Binding an acidic, greasy patch on a bacterial carrier domain: a nanobody case study

Some protein surfaces ask for two kinds of chemistry at once. The site considered here lies on a carrier domain-containing protein from Pseudomonadota, a small helical protein. Acidic side chains sit there among nonpolar and aromatic ones, with a serine and exposed backbone groups between them. A binder has to cover the greasy parts, satisfy the polar groups, and cope with the negative charge, all on a small area. In carrier domains of this type, the serine of the Asp-Ser-Leu motif is typically where the phosphopantetheine arm is attached, and that motif is part of the site.

The binder was a nanobody, a single antibody domain that meets its target mainly through three loops, CDR1, CDR2 and CDR3. Residues in both proteins are numbered sequentially along the chains shown.

Target sequence: MSDNSMAVTENKIKEIVEVALDKELDEFSMSANFYEEYEMDSLGAVALLVEMQKGFKVKVPEAEMPKILTGNDLRELIVKLIRNKNDADGK

Starting nanobody: EVQLVESGGGQVETGGSLRLSCQASGSTSSILFTAWFRQRPGKEREFVATIDSSDGRTTYGSSVKGRFTISRDNAKSTVYLQMNSLKPEDTAVYYCYARMRTSYSWGQGTQVTVSS

Co-folded model of the target and the binder:
């Protein structure tokens, strides 16, 4: 993993997911399916997009959101977006 | 397993209106929410509107809010997108999308062309 992956922590992902769901999760697993385990709905999915962009300072392509089912999916996308942003800036 | 078929696309002048339909078949009771996306020429698909199956709550993309309305007819397993005050920048292929707990489905799309 690159140095950017250290900023994409499980705790930060948990916080983002909890804000999107508007509830605290007693047990959070990076492999748990949000729609199956955490009862994510349409409002939560839209909020998740907003919170991901805010929390990591990236633009998230909206067509990628249907593919995000788990914290691991979320982390993979964010790491990719951060890397792409750095490459575009010449870093 | 859910299949989605869009219809209602076509050509319309700026300022005009169209209503798109998305008919779902298969395990339609498993749908958590239905959404419309669109893909403008040379662009990635972008979110347009969504409607929650359980309570009918709706959310809209900022570029269409106030002009487009998503609605449903549960008896027909159909979701609609009423598009008013159309602009040339609304020209796109419009795709229906359904979210289930472990899967999702896209329709094949319907073309909307808004002429100036």
């Amino acid at each position: 993993m690159s140095d950017n992956s250290m900023a994409v922590t499980e705790n930060k992902i948990k916080e983002i997911v909890e804000v999107a769901l508007d509830k605290e999760l007693d047990e959070f697993s990076m492999s748990a399916n949000f729609y199956e385990e955490y009862e994510m709905d349409s409002l939560g999915a839209v909020a998740l997009l907003v919170e991901m962009q805010k929390g990591f300072k990236v633009k998230v392509p909206e067509a990628e959101m249907p593919k995000i089912l788990t914290g691991n999916d979320l982390r993979e996308l964010i790491v990719k977006l951060i890397r792409n942003k750095n490459d575009a800036d010449g870093k | 397993e859910v299949q989605l078929v869009e219809s209602g696309g076509g050509q319309v002048e700026t300022g005009g209106s169209l209503r798109l339909s998305c008919q779902a078949s298969g395990s339609t009771s498993s749908i958590l929410f239905t959404a419309w996306f669109r893909q403008r020429p040379g662009k990635e698909r972008e979110f347009v509107a969504t409607i929650d199956s359980s309570d009918g709550r709706t959310t809209y993309g900022s570029s269409v809010k106030g002009r487009f309305t998503i609605s449903r007819d549960n008896a027909k397993s159909t979701v609609y997108l009423q598009m008013n005050s159309l602009k040339p920048e609304d020209t796109a292929v419009y795709y229906c999308y359904a979210r289930m707990r472990t899967s999702y489905s896209w329709g094949q799309g319907t073309q909307v062309t808004v002429s100036s």

Nothing in this account was made or tested in a laboratory: the structures and the binding effects alike are computed predictions.

In the modelled complex, the nanobody met target residues Tyr35, Glu36, Asp41, Ser42, Leu43, Pro66 and their neighbours. From CDR1, Leu32 and Phe33 lay against Tyr35, and Phe33 also reached Asp41, Ser42 and Ala45. From CDR2, Asp52 hydrogen-bonded to Ser42, while Arg57 formed a salt bridge with Asp41 and lay along Leu43. CDR3 supplied Tyr97, Arg99, Arg101 and Tyr104, which covered Tyr35, Glu36, Pro66 and Lys67 between them. Two framework residues joined in: Trp106 against Pro66, and Phe47, whose backbone hydrogen-bonded to Glu62. Each variant below was compared with the best design so far, which at the outset was this starting nanobody.

The first variant carried Asp52Tyr, in CDR2. It was less likely to bind, by the model, and the starting design was kept. Asp52 had made hydrogen bonds to the side chain and the backbone of Ser42, despite lying close to the like-charged Asp41 of the target. The model found no dependable position for Tyr52, so none of those contacts could be counted on. A plausible reason is that a large aromatic ring cannot stand in for a small carboxylate beside Ser42.

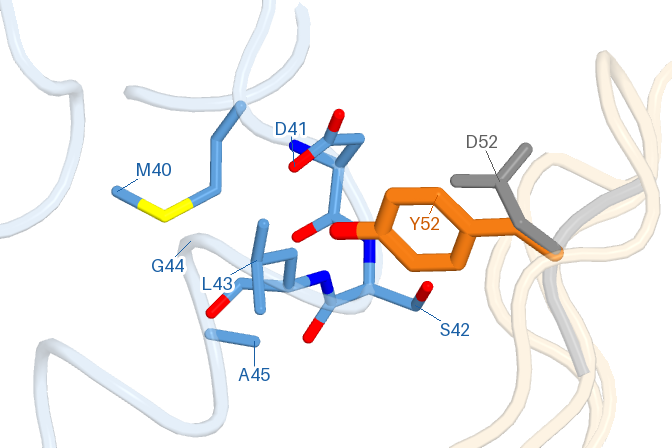
Close-up of Asp52Tyr, old side chain gray and new one orange, with target residues including Asp41, Ser42 and Leu43 in blue. Dashes in these pictures mark polar contacts in a single prediction; the text goes by what most predictions agree on, which may be fewer bonds.

The same position was then given Asp52Glu, which keeps the acid and lengthens the side chain by one carbon. This variant scored about level with the best design so far, which therefore stayed in place. Glu52 kept both hydrogen bonds to Ser42 and the uneasy closeness to Asp41, and it also touched Asp41 and Ser42 more closely. Elsewhere, the binder's Arg57 no longer lay against Leu43. The likely reason for the near tie is that the carboxylate, with its charge and its hydrogen bonding, was preserved.

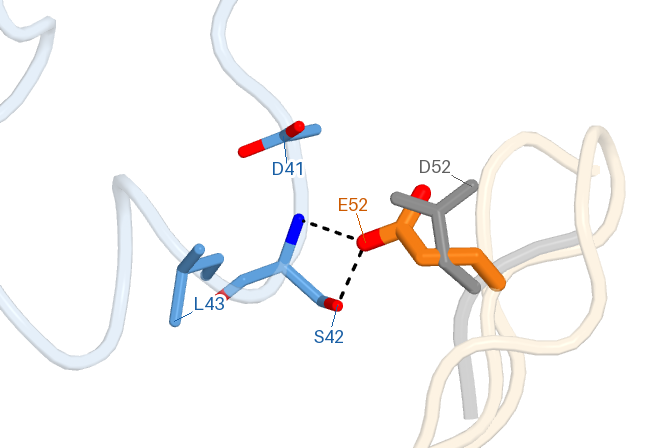
Close-up of Asp52Glu with target residues Asp41, Ser42 and Leu43.

Two CDR3 substitutions came together in the next variant, Tyr97Val and Arg99Leu. The pair was computed to be unfavorable, and neither was carried forward. Tyr97 had rested on Pro66, while Arg99 had lain against Tyr35 and used its side chain to hydrogen-bond to the backbone of Pro66. Neither replacement was placed with confidence. Both new side chains are smaller and nonpolar, so an aromatic contact and a polar one were probably lost together, but this variant cannot say which loss mattered more.

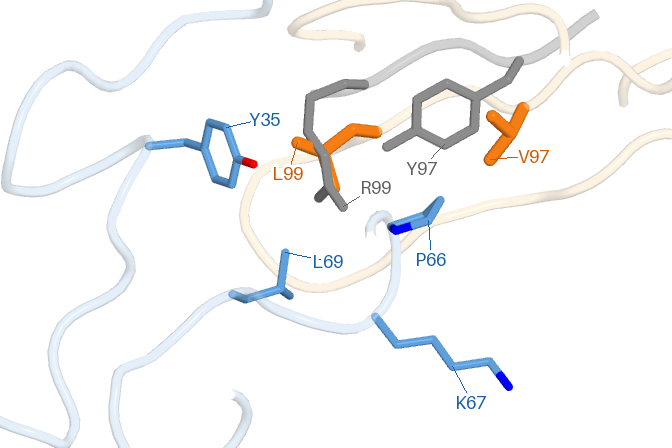
Close-up of Tyr97Val and Arg99Leu with target residues Tyr35, Pro66, Lys67 and Leu69.

In CDR1, Leu32Arg was tried on the same starting design. The modelled interaction got weaker, and Leu32 was retained. Leu32 had packed against the ring of Tyr35, a simple nonpolar contact. The arginine had no settled position in the model. Putting a long, charged side chain where a greasy one had been covering an aromatic ring probably cost that packing.

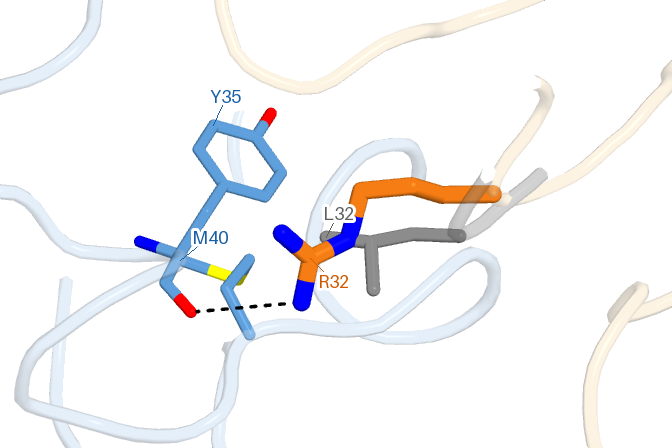
Close-up of Leu32Arg with target residues Tyr35 and Met40.

The next variant combined two CDR2 substitutions, Thr50Ala and Asp52Glu. Its predicted binding improved, and it replaced the starting design as the best design so far. Residue 50 made only slight contact with Ser42, both as threonine and as alanine. Glu52 kept the hydrogen bonds to Ser42 that Asp52 had made, again close to Asp41. Nearby, the binder's Thr59 gained a hydrogen bond to Ser42 and a contact with Leu43, while Phe33 lost its packing on Tyr35 and Arg57 its contact with Leu43. Because Asp52Glu alone had changed little, the gain seems to depend on having Ala50 alongside it, perhaps because the smaller side chain let its neighbours settle differently. Thr50Ala was not tried by itself.

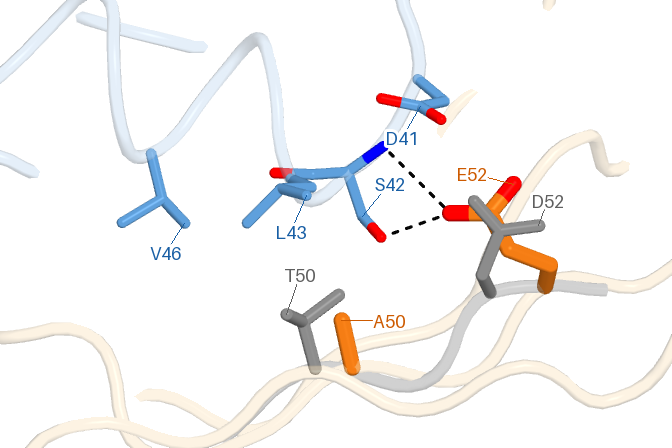
Close-up of Thr50Ala and Asp52Glu with target residues Asp41, Ser42, Leu43 and Val46.

To that design was added Thr102Arg, in CDR3. The result was a predicted gain, and Arg102 was carried forward. Thr102 had only grazed Asn33, Glu36 and Leu69. Arg102 lay along Glu36 and formed a salt bridge with it, a natural match of opposite charges and a reasonable explanation for the improvement. There were smaller shifts too: the binder's Phe37 now met Met65 and its Glu44 met Pro61, while Tyr104 gave up its contact with Lys67.

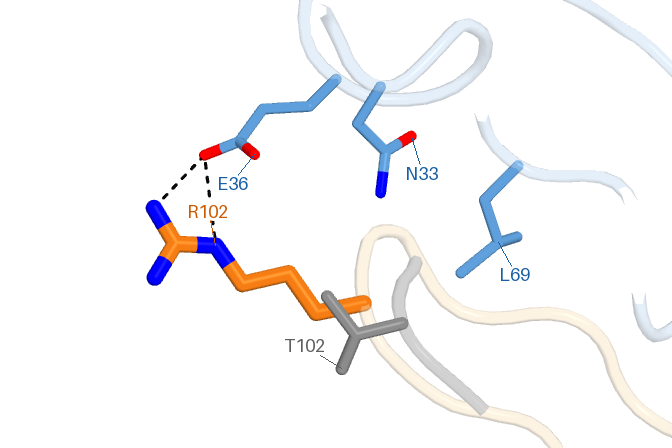
Close-up of Thr102Arg with target residues Asn33, Glu36 and Leu69.

Phe33Thr came next, in CDR1. This variant scored far below the best design so far, so Phe33 stayed. In that design Phe33 packed on Asp41 and Ser42, at the start of the Asp-Ser-Leu motif. Threonine was not given a confident position there. It is much smaller and has no ring, so it probably could not cover the same surface.

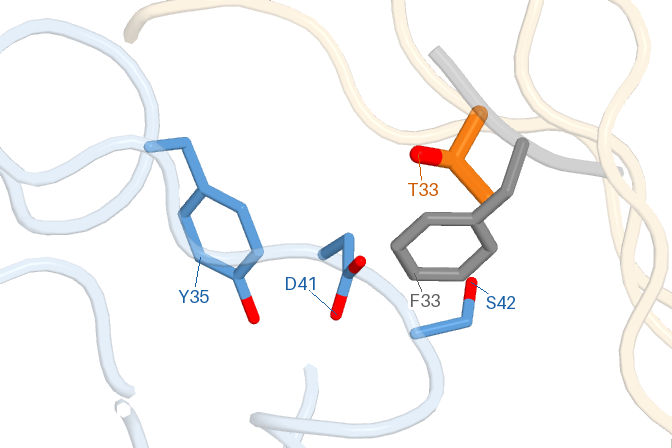
Close-up of Phe33Thr with target residues Tyr35, Asp41 and Ser42.

In CDR2, Arg57Ser was tested on the same design. It too was much less likely to bind, by the model, and was not kept. Arg57 had held a salt bridge with the target's Asp41. Serine is short and uncharged, so it cannot replace that pairing, and the model did not place it reliably. Losing the one positive charge paired with Asp41 is the likeliest cause of the large predicted loss.

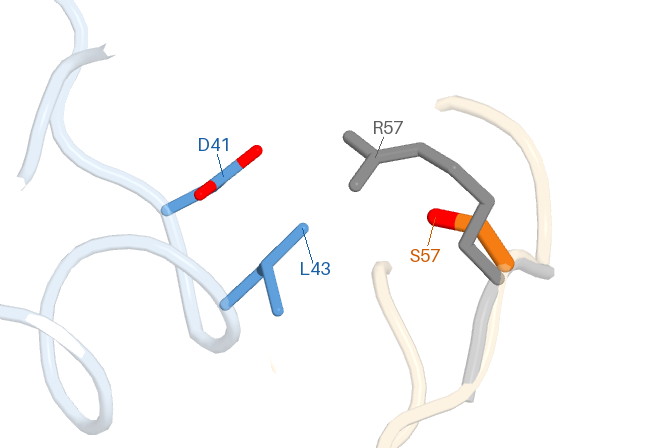
Close-up of Arg57Ser with target residues Asp41 and Leu43.

Two neighbours in CDR1 were then changed together, Leu32Lys and Phe33Tyr. The pair was computed to be strongly unfavorable, and the best design so far was left as it was. Leu32 had packed on Tyr35, and Phe33 on Asp41 and Ser42; neither new side chain found a dependable position. Both substitutions add polarity where nonpolar groups had been making contact, which may explain the drop. How much each contributed is unknown, and the small change from phenylalanine to tyrosine cannot be blamed on this evidence alone.

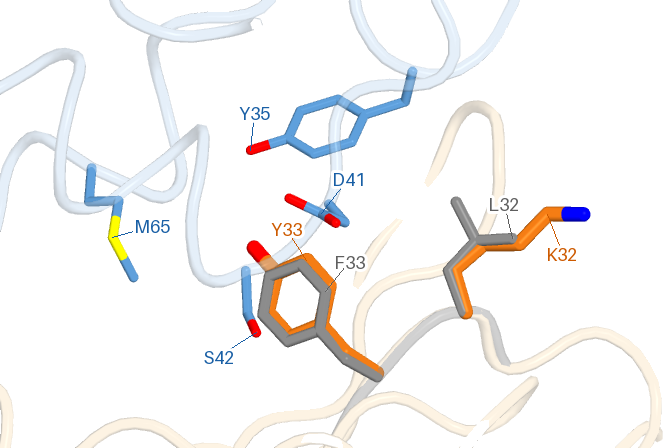
Close-up of Leu32Lys and Phe33Tyr with target residues Tyr35, Asp41, Ser42 and Met65.

Position 52, now a glutamate, received Glu52Gln. The modelled interaction became far weaker, and Glu52 was kept. Glu52 had hydrogen-bonded to the side chain and backbone of Ser42 while sitting near Asp41. Glutamine is almost the same size and can also hydrogen-bond, yet the model did not hold it in place. What it lacks is the negative charge, so the charge itself seems to matter here. That is surprising so near the acidic Asp41, and the contacts do not fully account for it.

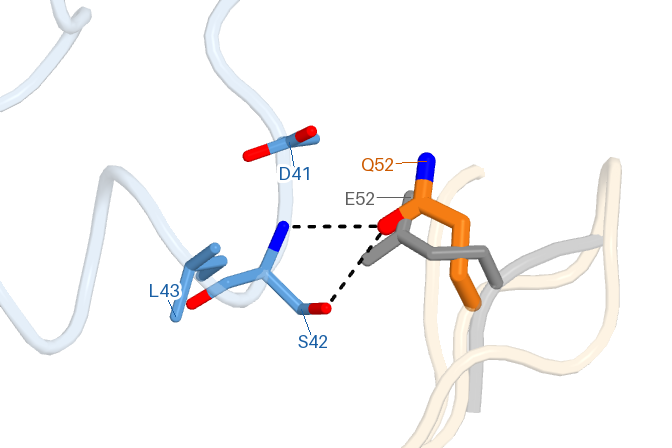
Close-up of Glu52Gln with target residues Asp41, Ser42 and Leu43.

Arg101Val, in CDR3, was the next substitution. It scored above the best design so far and took its place. The arginine's side chain had hydrogen-bonded to the backbone of Tyr35, while its own backbone hydrogen-bonded to Asn33. Valine kept the backbone bond to Asn33, gave up the bond to Tyr35, and packed on Glu36. The contacts alone do not make the gain obvious, since a polar contact was lost. One possibility is that a compact nonpolar side chain gives up less favorable contact with water when it is buried than arginine does.

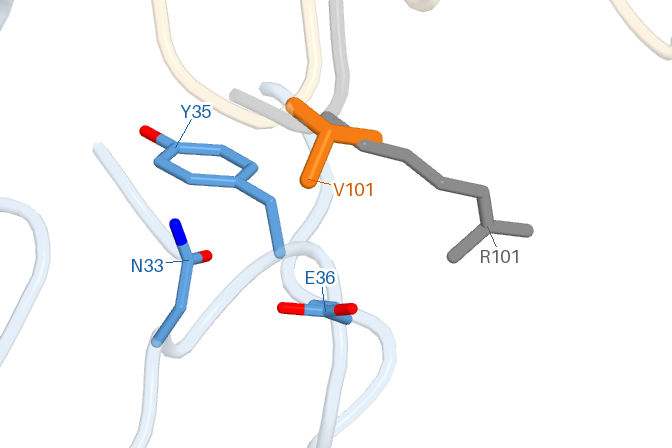
Close-up of Arg101Val with target residues Asn33, Tyr35 and Glu36.

The following variant paired Thr28Val, in CDR1, with Arg102Thr, which restored the original residue in CDR3. Together they gave a further predicted gain, and both were carried forward. Residue 28 had no steady contact with the target before or after. At position 102, the salt bridge with Glu36 disappeared, leaving a threonine that just brushed Asn33 and Leu69. Elsewhere, the backbone of the binder's Arg45 now hydrogen-bonded to the backbone of Ala63, Thr59 reached Val46, and Glu46 came close to the like-charged Glu62. Arg102 had helped when Arg101 was still beside it, so its value may have changed once Val101 was in place, or Val28 may have outweighed its loss. The two substitutions were not separated, and the contacts do not decide between these readings.

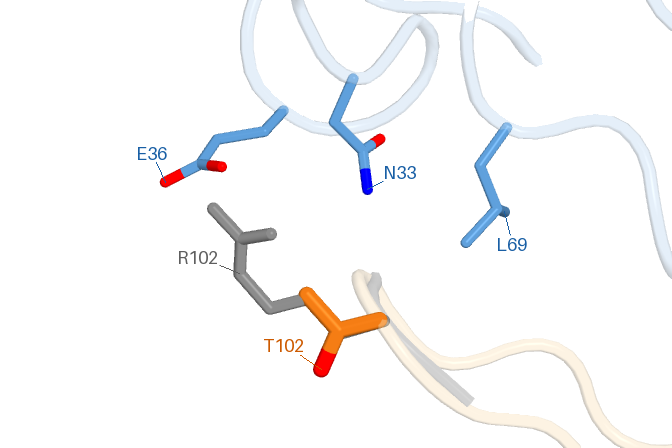
Close-up of Arg102Thr with target residues Asn33, Glu36 and Leu69.

On this design, Glu52Arg and Val101His were introduced together. The outcome was a large predicted loss, and neither was kept. Glu52 had packed on Asp41 and hydrogen-bonded to Ser42; Val101 had packed on Glu36, with its backbone bonded to Asn33. The model was unsure of both new side chains. An arginine near Asp41 might look like a good charge match, but it removes the carboxylate that had been bonded to Ser42, which may be part of the problem. The share due to His101 cannot be told.

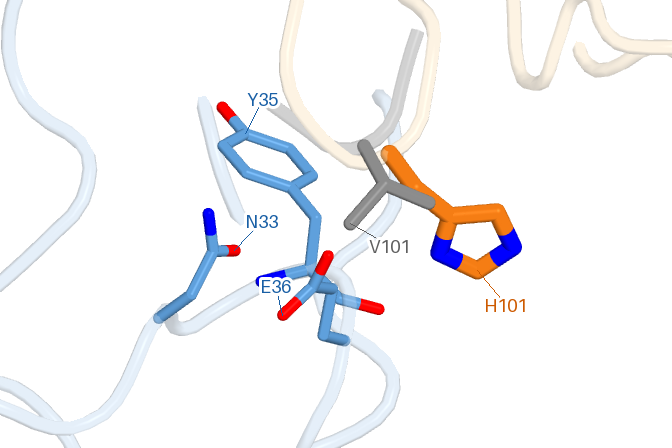
Close-up of Val101His with target residues Asn33, Tyr35 and Glu36.

Glu52Leu then tested a nonpolar side chain at position 52 by itself. By the model, it was far less likely to bind, and glutamate remained. The contact with Asp41 and both hydrogen bonds to Ser42 gave way to a leucine without a settled position. Leucine has neither charge nor hydrogen-bonding groups in its side chain, so it could not have replaced those bonds to Ser42.

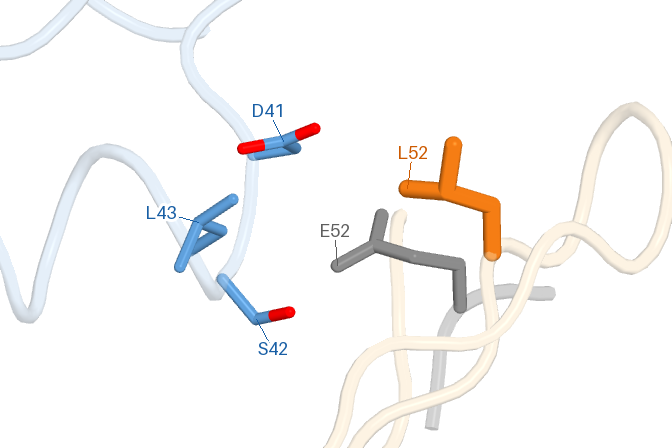
Close-up of Glu52Leu with target residues Asp41, Ser42 and Leu43.

Attention moved to CDR3 with Arg99Gln. It was computed to be much worse than the best design so far, and Arg99 was retained. Gln99 still packed on Tyr35 but no longer hydrogen-bonded to the backbone of Pro66. The binder's Phe33 picked up a contact with Met65, while the backbone bond between Arg45 and Ala63 was lost. Glutamine is shorter than arginine and uncharged, and either difference could explain why packing on Tyr35 was not enough.

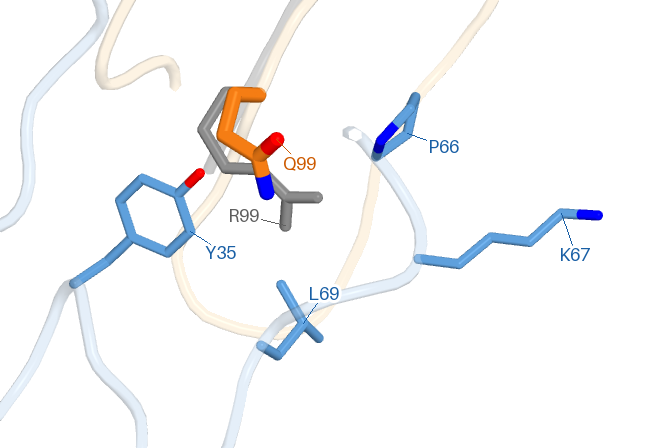
Close-up of Arg99Gln with target residues Tyr35, Pro66, Lys67 and Leu69.

Arg99Val was tried at the same position. Here too the predicted loss was large, and the arginine stayed. Valine had no confident placement, so neither the packing on Tyr35 nor the hydrogen bond to Pro66 could be relied on. A short nonpolar side chain probably lacks both the reach and the polarity that arginine offered.

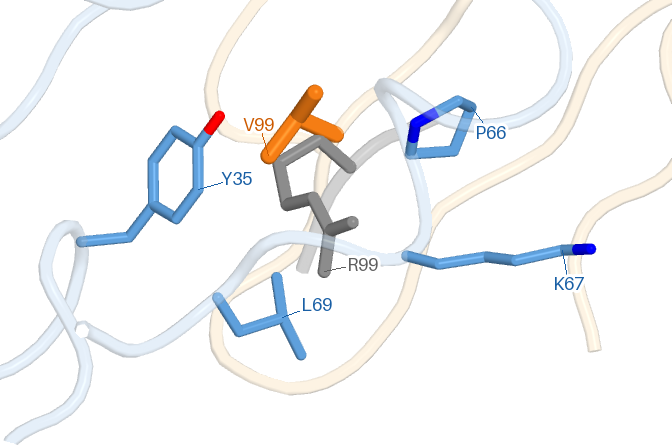
Close-up of Arg99Val with target residues Tyr35, Pro66, Lys67 and Leu69.

Phe33Trp and Arg99Gln were then combined. The variant scored below the best design so far, which was kept, though the drop was smaller than for Arg99Gln alone. Trp33 covered more of the target than Phe33 had, touching Tyr35, Asp41, Ser42 and Met65. Gln99 again packed on Tyr35 without the bond to Pro66. Phe37 gained a contact with Glu62, while Arg45 lost its bond to Ala63. The larger aromatic surface of tryptophan may have offset part of the cost at position 99. Phe33Trp with Arg99 intact was not examined.

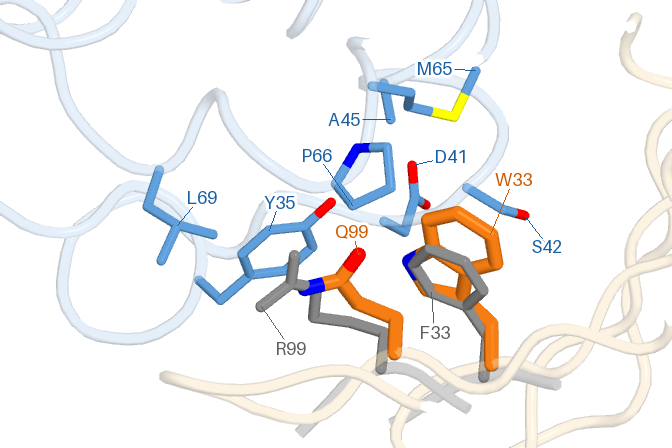
Close-up of Phe33Trp and Arg99Gln with target residues including Tyr35, Asp41, Ser42, Met65 and Pro66.

Thr102Ser, in CDR3, was another single substitution on the same design. It made little difference to the predicted binding, and Thr102 was left in place. Serine brushed Asn33 and Leu69 just as threonine had. Glu44 gained a contact with Pro61, while the Arg45 bond to Ala63 and the Thr59 contact with Val46 were lost. The two side chains are both small and carry a hydroxyl group, which fits the near tie.

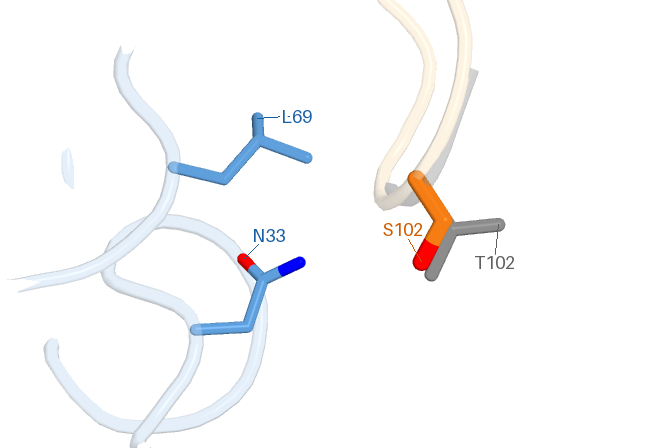
Close-up of Thr102Ser with target residues Asn33 and Leu69.

The overall best was therefore the design carrying Thr28Val, Thr50Ala, Asp52Glu and Arg101Val, with the original threonine at position 102. It is predicted to bind far better than the starting nanobody, and the model placed its interface with confidence.

Final nanobody: EVQLVESGGGQVETGGSLRLSCQASGSVSSILFTAWFRQRPGKEREFVAAIESSDGRTTYGSSVKGRFTISRDNAKSTVYLQMNSLKPEDTAVYYCYARMVTSYSWGQGTQVTVSS

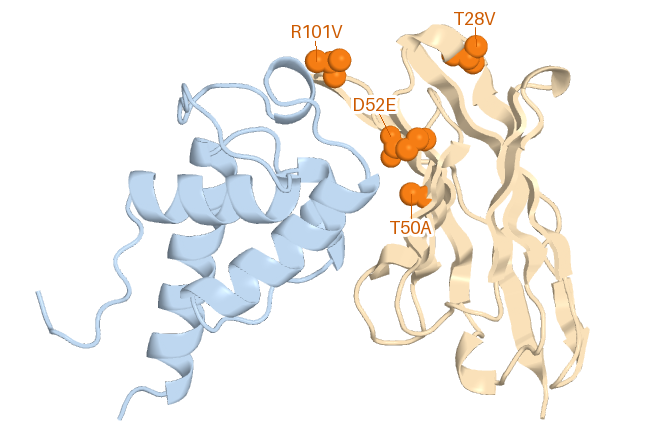
The whole final complex, target pale blue and nanobody pale orange, with the side chains that differ from the start as orange spheres.

What this target wants from a binder, as far as the predictions go, is a few well-matched polar contacts set among nonpolar ones. Around Asp41 and Ser42, they favor an acid at position 52, where aspartate and glutamate scored alike and tyrosine, glutamine and leucine all scored lower; arginine did too, though only alongside Val101His. They also favor arginine at position 57, facing Asp41, although serine was the only alternative tried. Ala50 looks helpful next to Glu52.

Against Tyr35 and the Asp-Ser-Leu motif, the predictions favor a nonpolar Leu32 and a large aromatic residue at position 33. Threonine at 33 was strongly disfavored, tryptophan may be tolerable, and tyrosine was seen only beside Leu32Lys. Near Pro66, they favor Arg99, which both packs on Tyr35 and hydrogen-bonds to the Pro66 backbone; glutamine kept only the packing and scored far lower. Tyr97, Tyr104 and Trp106 also rest on Pro66, but none was tested alone.

Close to Glu36, the lesson is less tidy. Valine was favored over arginine at position 101, and an added salt bridge from position 102 helped in one design yet was dropped without a net loss in a later one. An opposite charge is worth trying at such a spot, but its value should be checked again whenever its neighbours change. The clearest things to avoid are removing the acid at 52 or the arginines at 57 and 99, and putting a charge in place of Leu32.